The target is a DUF2282 domain-containing protein from Acinetobacter, possibly just one domain of it. The site is a mostly helical surface with charged and hydrophobic side chains, and the binder is a nanobody.

Target sequence: MKRLFALGFLCVLPILTFAGNKEVKPKLDLNQCKEILGAAIFNGVLEEVCGFNGGVKESLKEIYEKGQCRYTVPQSTVDTLAKDVLEDSRMRYKAFGEKAFCDANLKGYTDLMD

Starting nanobody: EVQLVESGGGLVQPGGSLRLSCAASGRTFGIYIVGWFRQAPGKGRELVASISWSRGRTYYPDSVEGRFTISRDNAKRMVYLQMNSLRAEDTAVYYCAADVSEDFTEDYDYWGQGTQVTVSS

The two are predicted to dock like this:
Amino acid sequence: MKRLFALGFLCVLPILTFAGNKEVKPKLDLNQCKEILGAAIFNGVLEEVCGFNGGVKESLKEIYEKGQCRYTVPQSTVDTLAKDVLEDSRMRYKAFGEKAFCDANLKGYTDLMD
Amino acid sequence: EVQLVESGGGLVQPGGSLRLSCAASGRTFGIYIVGWFRQAPGKGRELVASISWSRGRTYYPDSVEGRFTISRDNAKRMVYLQMNSLRAEDTAVYYCAADVSEDFTEDYDYWGQGTQVTVSS
């Protein structure tokens, strides 16, 4: 899969309907949202690069959505955090190699599965 | 394509300092990470410092941490390696390398010709 991605199935969409009535969800603050977002990005890297398959990225994305973080975190902060996490991850991967990079992060990943 | 030219190598006494320079030219627009590597006779090439082009994030292995400092000047298309407290085991050919890929790979795309650093009394 080239670079992430597939675009083909998104053709249909003006999103004209919203879920109207939803249960009240706890709202997370900006710092909590940033931590969850950074963790989701990094653990997504681990899933892609190391083959970890514990669903950690998706679980963190669900917490982010349920915490209403997309209404709290400015887009510029999202962009900056993503660049920082990906850049740090790539530099560590290039410095250590795949095996050492993945071995060093396995415990942190599995701790988040629980 | 990117061309890299190192300079600043030479002979220095133990405890001394040298500053290496790496001049980048050509299509430098896509550089993502620059690394300094060294290779002593009979040994493999090892990374001694790296820096990200846009954000300036740095990495050093334990063997040189606290003694070597990488820096860059994007406007001049230069990357520098300040080497302090030099030891005999720092004797090697030093290479500048540039990576233009944002993928997770261990390799660098472009390499300079190298500059010799010799630490001896």
């Amino acid at each position: 899969m080239k670079r992430l991605f597939a675009l083909g199935f998104l053709c249909v969409l003006p999103i004209l309907t919203f879920a109207g009535n939803k249960e009240v969800k706890p709202k997370l603050d900006l710092n909590q949202c940033k931590e969850i977002l950074g963790a989701a990005i990094f653990n997504g890297v681990l899933e892609e690069v190391c083959g970890f398959n514990g669903g950690v990225k998706e679980s963190l994305k669900e917490i982010y959505e349920k915490g209403q973080c997309r209404y709290t975190v400015p887009q510029s902060t999202v962009d900056t955090l993503a660049k920082d996490v990906l850049e740090d991850s790539r530099m560590r991967y290039k410095a250590f190699g795949e095996k050492a990079f993945c071995d060093a992060n396995l415990k942190g990943y599995t701790d988040l599965m629980d | 394509e990117v061309q890299l030219v190192e300079s600043g190598g030479g002979l220095v006494q133990p405890g001394g300092s040298l500053r290496l320079s790496c001049a980048a030219s050509g299509r430098t627009f896509g550089i993502y990470i620059v690394g300094w590597f060294r290779q002593a006779p009979g040994k493999g090439r090892e990374l001694v410092a790296s820096i990200s082009w846009s954000r300036g994030r740095t990495y050093y292995p334990d063997s040189v941490e606290g003694r070597f400092t990488i820096s860059r000047d994007n406007a001049k298309r230069m990357v520098y390696l300040q080497m302090n407290s030099l030891r005999a085991e720092d004797t090697a050919v030093y290479y500048c390398a540039a990576d233009v890929s944002e993928d997770f790979t261990e390799d660098y795309d472009y390499w300079g010709q190298g500059t010799q650093v010799t630490v001896s009394s």

All structures and binding outcomes here come from a predictive model, not from measurement. Residues are numbered sequentially along each chain, not by an antibody scheme. Mutations are always in the nanobody, and each trial is made from and compared with the running best, initially the starting design.

What does S52F/Y59E/T105Q do? In CDR2, S52 hydrogen-bonds to target E87 and Y59 rests on target A95 and F96, while T105 in CDR3 hydrogen-bonds to target K94. By the model, the variant is far less likely to bind and is set aside. It has no reliable placement. A ring at 52 may crowd E87, and glutamate may suit the nonpolar A95 and F96 poorly, but the effects cannot be separated.

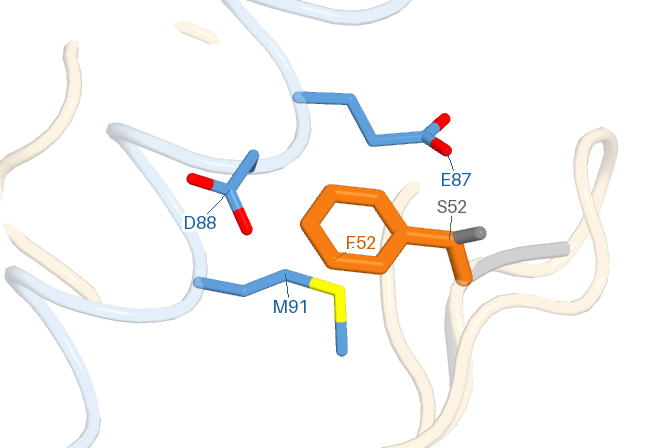
S52F laid onto the earlier pose beside target E87, D88 and M91, with the old side chain gray, the new one orange and target residues blue. Dashes in these pictures mark polar contacts in a single prediction; only those that persist from model to model count as bonds in the text.

How does R55T/Y108I fare, given that R55 in CDR2 forms salt bridges with target D84 and E87, and Y108 in CDR3 lies against target K94? The model rates it much less likely to bind and cannot settle on a complex. Losing the ring beside K94 may matter, as may a branched residue at 55. Neither mutation is kept.

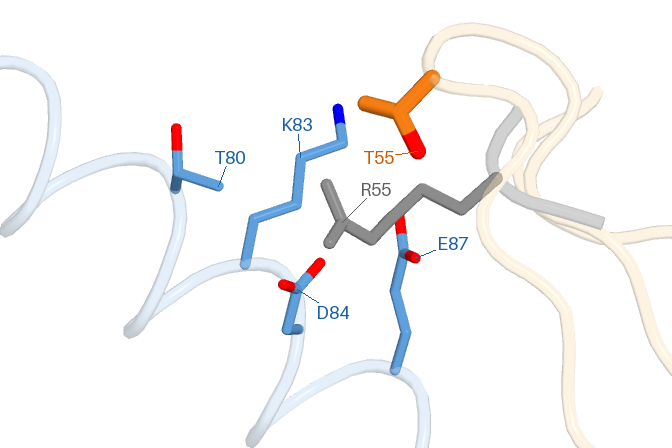
R55T with target T80, K83, D84 and E87.

What about S54R/D103Y, where S54 in CDR2 only grazes target E87 and D103 in CDR3 only grazes target R90? This variant is less likely to bind, by the model, so the starting design stays. Its position on the target is uncertain, and such faint original contacts do not explain the loss.

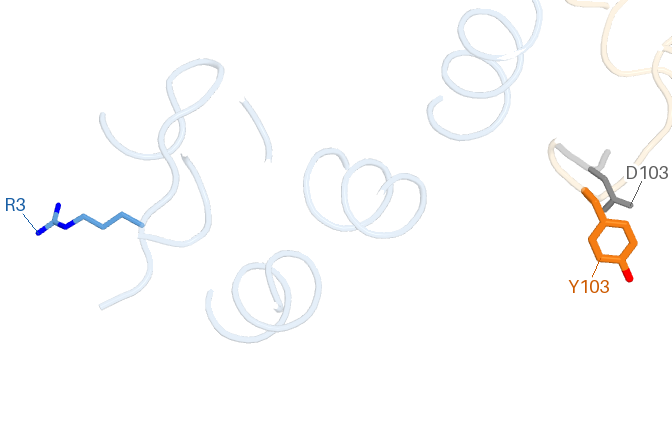
D103Y with target R3.

What follows from S50M/R55S in CDR2? S50 hardly reaches target M91, and R55 pairs with target D84 and E87. The model finds the variant more likely to bind, and it becomes the running best. M50 lies against target M91, K94 and A95, and S55 hydrogen-bonds to E87. Binder I33 gains contact with K94 and binder R57 a salt bridge with E87, while S52 packs less against E87. Methionine plausibly fills an underused hydrophobic space while serine preserves a polar link, though their shares are unknown.

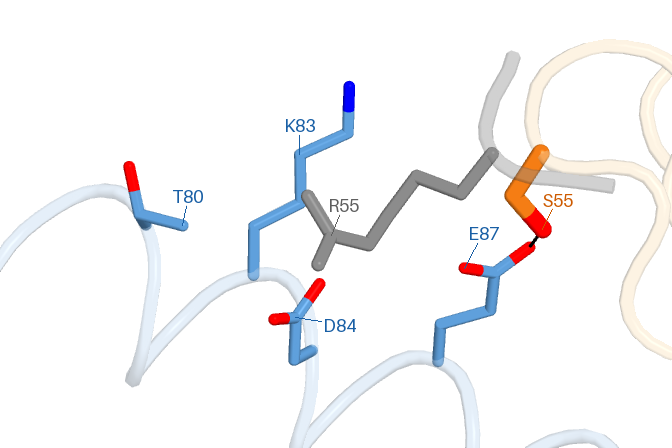
R55S with target T80, K83, D84 and E87.

Does F104L/D107G in CDR3 change the picture? F104 nestles among target V45, V49, S89, R90 and Y93, and D107 makes a backbone hydrogen bond to target K94. By the model, the variant is about as likely to bind, and the running best stands. L104 loses both valines but adds a backbone hydrogen bond to K94, which G107 scarcely meets. Binder D99 gains a salt bridge with R90, while T105 loses its bond to K94. Gains and losses appear to cancel.

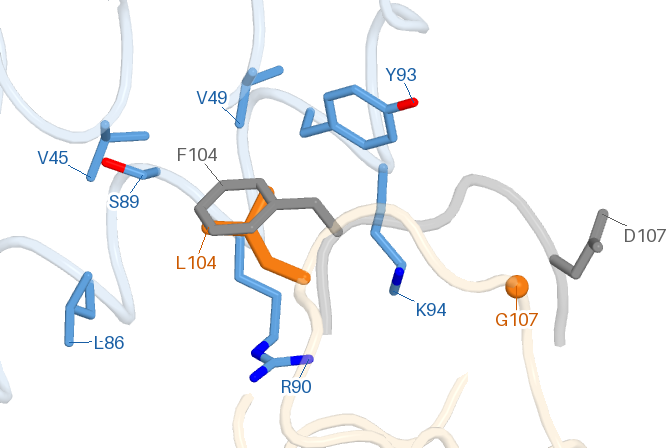
F104L and D107G with target V45, V49, S89, R90, Y93 and K94.

What happens with D99A/E106L in CDR3? D99 forms a salt bridge with target K94, and E106 touches target G97 and hydrogen-bonds to the backbone of target E98. The result is far less likely to bind, by the model, and is dropped. A99 has almost no contact with K94, and binder R57 loses its bridge to target E87. L106 lies against target Y93, K94 and G97, but that packing apparently cannot replace the lost polar bonds.

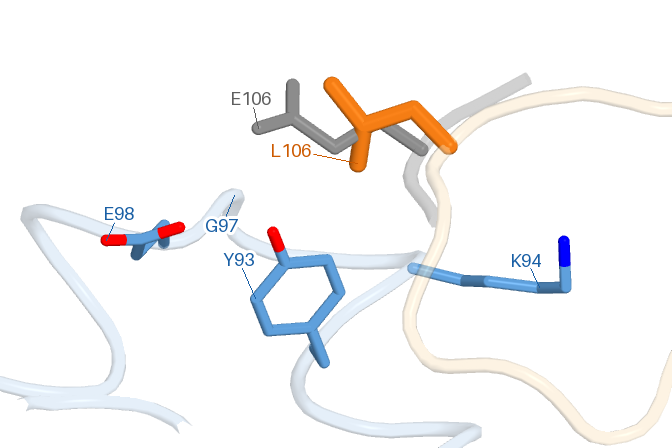
E106L with target Y93, K94, G97 and E98.

How does CDR2 respond to M50D/I51V/S52I? M50 covers target M91, K94 and A95, I51 just brushes M91, and S52 hydrogen-bonds to target E87. The model judges the variant much less likely to bind, so it goes no further. No dependable complex emerges. Aspartate would put a charge against a largely nonpolar patch, and isoleucine has no hydroxyl to offer E87; either could contribute.

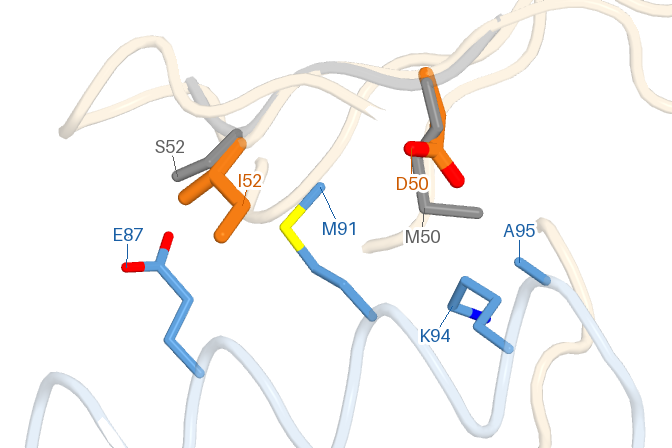
M50D and S52I laid onto the earlier pose, with target E87, M91, K94 and A95.

And M50S/S55G, which alters both the methionine against target M91, K94 and A95 and the serine bonded to target E87? Binding is far less likely, by the model, which finds no clear pose, and the running best is unchanged. This sequence is simply the starting design with glycine at 55. It suggests that, at least without M50, position 55 needs a side chain able to engage E87.

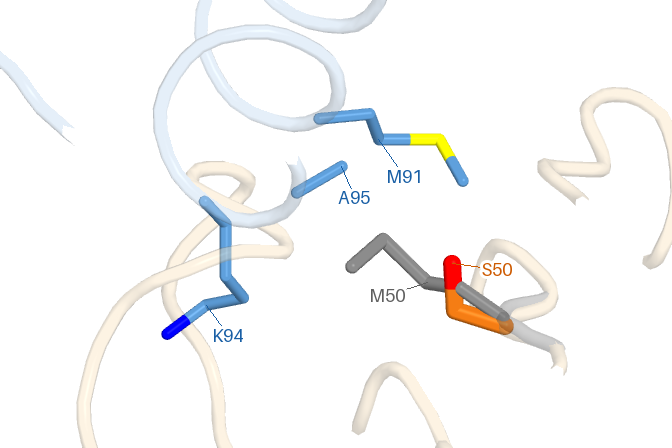
M50S laid onto the earlier pose, with target M91, K94 and A95.

What comes of Y32D/E102W/T105S? Y32 in CDR1 leans on target R90, E102 in CDR3 has only a glancing contact with it, and T105 makes a backbone hydrogen bond to target K94. This design is more likely to bind, by the model, and all three mutations carry forward. D32 forms a salt bridge with R90, W102 packs against it, and S105 keeps the backbone bond. Binder S52 regains packing on target E87, while E106 loses its bond to target E98. Arginine pairs well with both carboxylates and aromatic rings, which may explain the gain.

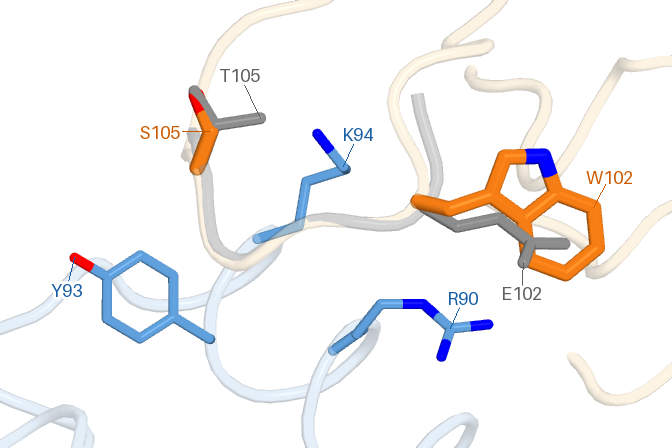
T105S and E102W with target R90, Y93 and K94.

What is the effect of S55N/F104Y, when S55 hydrogen-bonds to target E87 and F104 sits among target V45, V49, S89, R90 and Y93? The model makes it far less likely to bind, and it is discarded. N55 still bonds to E87, and Y104 keeps the same neighbours and adds a hydrogen bond to S89. However, binder S52 and R57 lose their links to E87. That loosening, or the cost of burying a hydroxyl near the valines, may outweigh the extra bond.

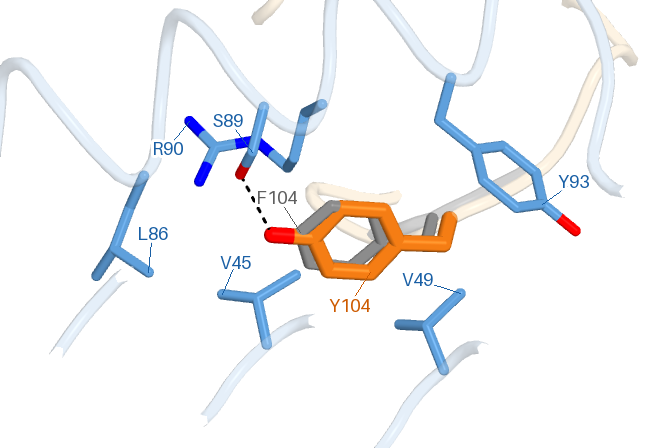
F104Y with target V45, V49, L86, S89, R90 and Y93.

How about F104W/D107W? F104 occupies the pocket by target V45, V49 and Y93, and D107 has its backbone bond to target K94. By the model, this pair is much less likely to bind and is not adopted. The nanobody cannot be placed with confidence. Tryptophan may be too large for the pocket, although the added bulk at 107 could also be responsible.

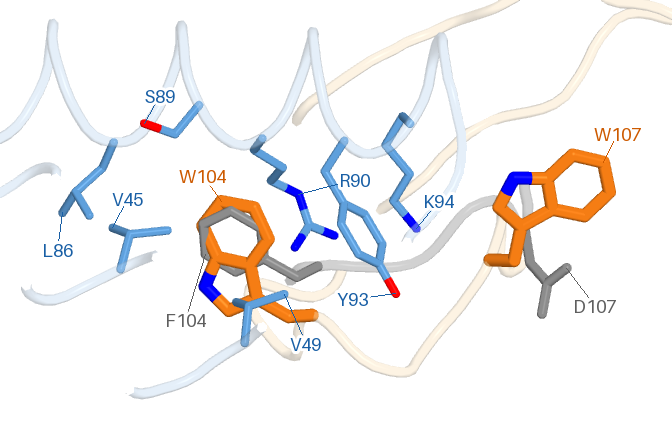
F104W and D107W with target V45, V49, S89, R90, Y93 and K94.

Where does D32Y/W102K lead, with D32 salt-bridged to target R90 and W102 packed against it? It gives a design far less likely to bind, by the model, so D32 and W102 remain. Y32 rests on R90 again, and K102 makes a backbone hydrogen bond to it. The salt bridge and tryptophan packing vanish together, and lysine brings a positive charge near the arginine, all of which probably count against the variant.

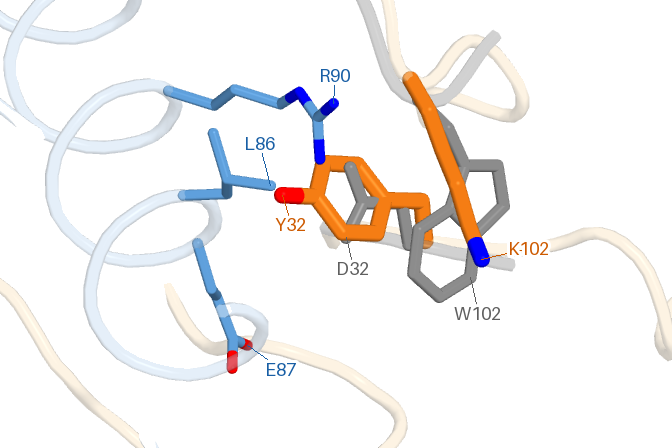
D32Y and W102K with target L86, E87 and R90.

What does I33P/D99L bring? I33 in CDR1 touches target M91 and K94, and D99 forms its salt bridge with K94. The model considers the variant much less likely to bind and offers no trustworthy pose, so the running best holds. As with D99A, removing the acid accompanies a large loss, which points to the K94 salt bridge. Proline could also distort CDR1.

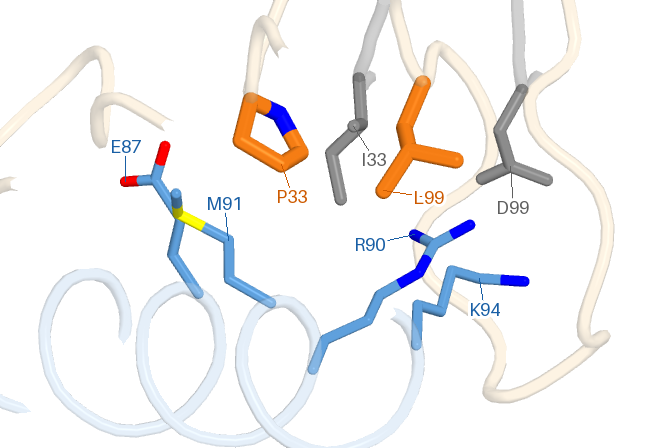
I33P and D99L with target E87, R90, M91 and K94.

How does I33M/Y108W compare, where I33 contacts target M91 and K94 and Y108 lies along K94? It is roughly as likely to bind, by the model, and does not displace the running best. M33 keeps M91 but loses K94, W108 still packs against K94, and binder E106 recovers its bond to the backbone of target E98. Retaining a sizeable hydrophobic residue and an aromatic ring seems to be enough here.

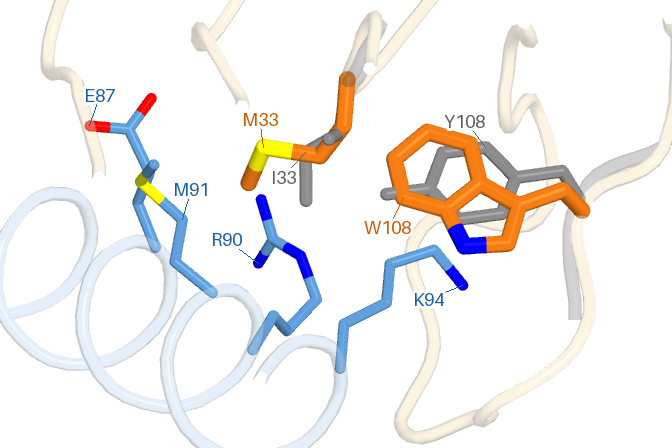
I33M and Y108W with target E87, R90, M91 and K94.

What results from S52T/E106Q? S52 packs against and hydrogen-bonds to target E87, and E106 touches target G97. The model rates this variant more likely to bind, making it the new running best. T52 gives up the hydrogen bond but packs against both E87 and target M91. Q106 touches G97 and target K94 and hydrogen-bonds to the K94 backbone. Threonine's methyl may add packing while keeping the residue small, and an amide can donate a hydrogen bond where a carboxylate cannot. Either or both may account for the gain.

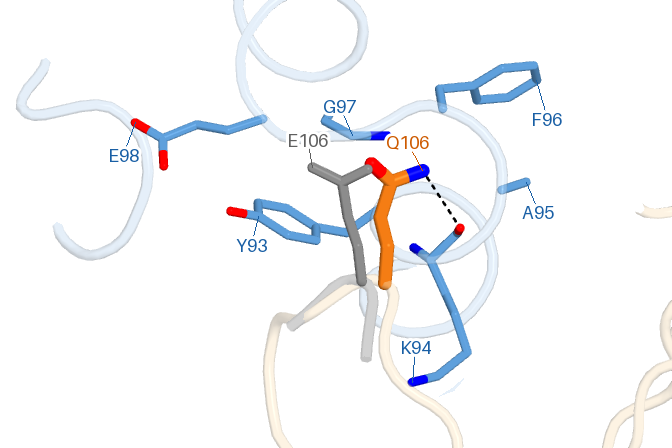
E106Q with target Y93, K94, A95, F96, G97 and E98.

What happens under I33A/Y59F/Y108W? I33 now contacts target R90, M91 and K94, Y59 rests on target A95 and F96, and Y108 on K94. Binding becomes far less likely, by the model, and the mutations are left behind. F59 and W108 keep their predecessors' contacts, but A33 makes no lasting contact. Since W108 is tolerated alongside M33, the gap at 33 is the leading suspect, though the missing hydroxyl at 59 may matter too.

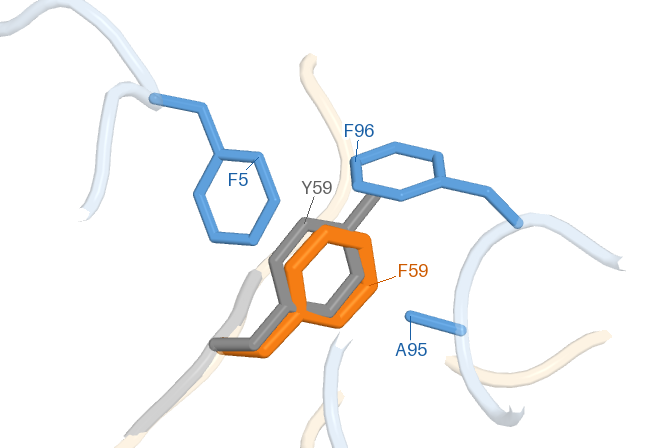
Y59F with target F5, A95 and F96, with the old binder laid onto the new pose.

What does S55R/R57L do to CDR2, where S55 hydrogen-bonds to target E87, and R57 packs against target D88 and M91 and forms a salt bridge with D88? By the model, it is about equally likely to bind, so the running best is retained. L57 keeps the packing without the bridge, while R55 forms a salt bridge with target D84 and contacts E87. Binder T52 gains a hydrogen bond to E87, and binder D32 no longer sits close to that like charge. One arginine appears to compensate for the other.

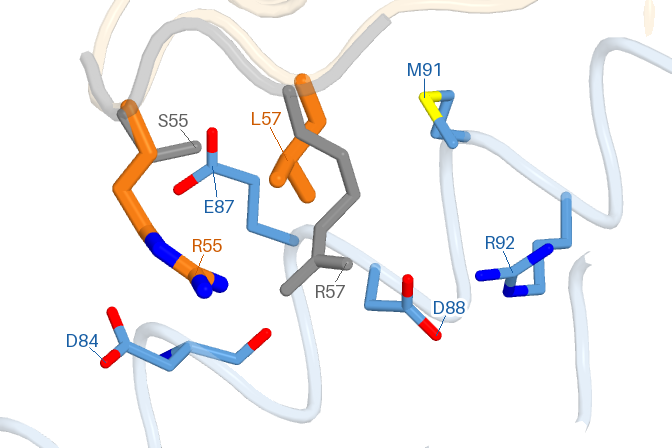
R57L and S55R with target D84, E87, D88, M91 and R92.

How does S55R/F104I turn out, with S55 bonded to target E87 and F104 among target V45, V49, S89, R90 and Y93? The variant is much less likely to bind, by the model, has no well-defined pose and is not kept. Because R55 is tolerated in other designs, suspicion falls on I104. Unlike leucine, isoleucine branches next to the backbone and may fit the pocket or loop poorly, but it is never tried alone.

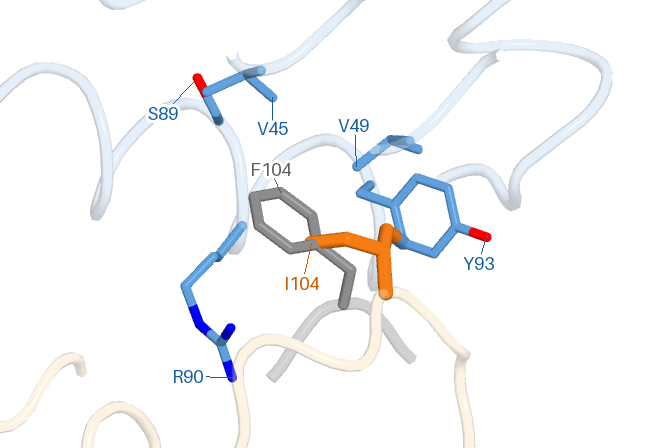
F104I with target V45, V49, S89, R90 and Y93.

The overall best carries Y32D/S50M/S52T/R55S/E102W/T105S/E106Q. The model places it confidently and finds it far more likely to bind than the starting design.

Final nanobody: EVQLVESGGGLVQPGGSLRLSCAASGRTFGIDIVGWFRQAPGKGRELVAMITWSSGRTYYPDSVEGRFTISRDNAKRMVYLQMNSLRAEDTAVYYCAADVSWDFSQDYDYWGQGTQVTVSS

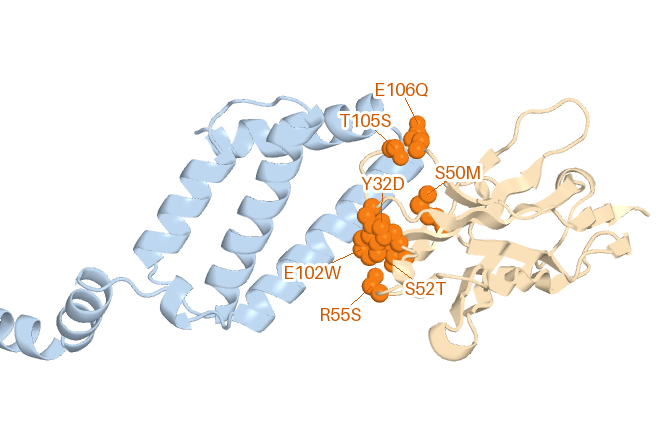
The final complex, with the target pale blue, the binder pale orange and side chains that differ from the start as orange spheres.

The predictions favor a binder that surrounds the target's two basic residues, R90 and K94. R90 suits an acid at binder position 32 together with tryptophan at 102. K94 suits aspartate at 99, an aromatic ring at 108, glutamine at 106 and backbone hydrogen bonds from 105 and 107.

On the hydrophobic surfaces, they favor phenylalanine at binder position 104 for the pocket by target V45, V49 and Y93, with leucine tolerated in one pairing. Target M91, A95 and F96 are best covered by isoleucine or methionine at 33, methionine at 50 and tyrosine at 59. Along the acidic stretch of target D84, E87 and D88, the preference is for a small hydroxyl-bearing residue at 52 and serine at 55 with arginine at 57, although arginine at 55 with leucine at 57 does about as well.

The predictions argue against removing the acid at 99, placing alanine or proline at 33, giving up M50, enlarging 52 beyond threonine, putting lysine at 102, or using tyrosine, tryptophan or isoleucine at 104. Since every trial changes several residues, these preferences are inferred from combinations.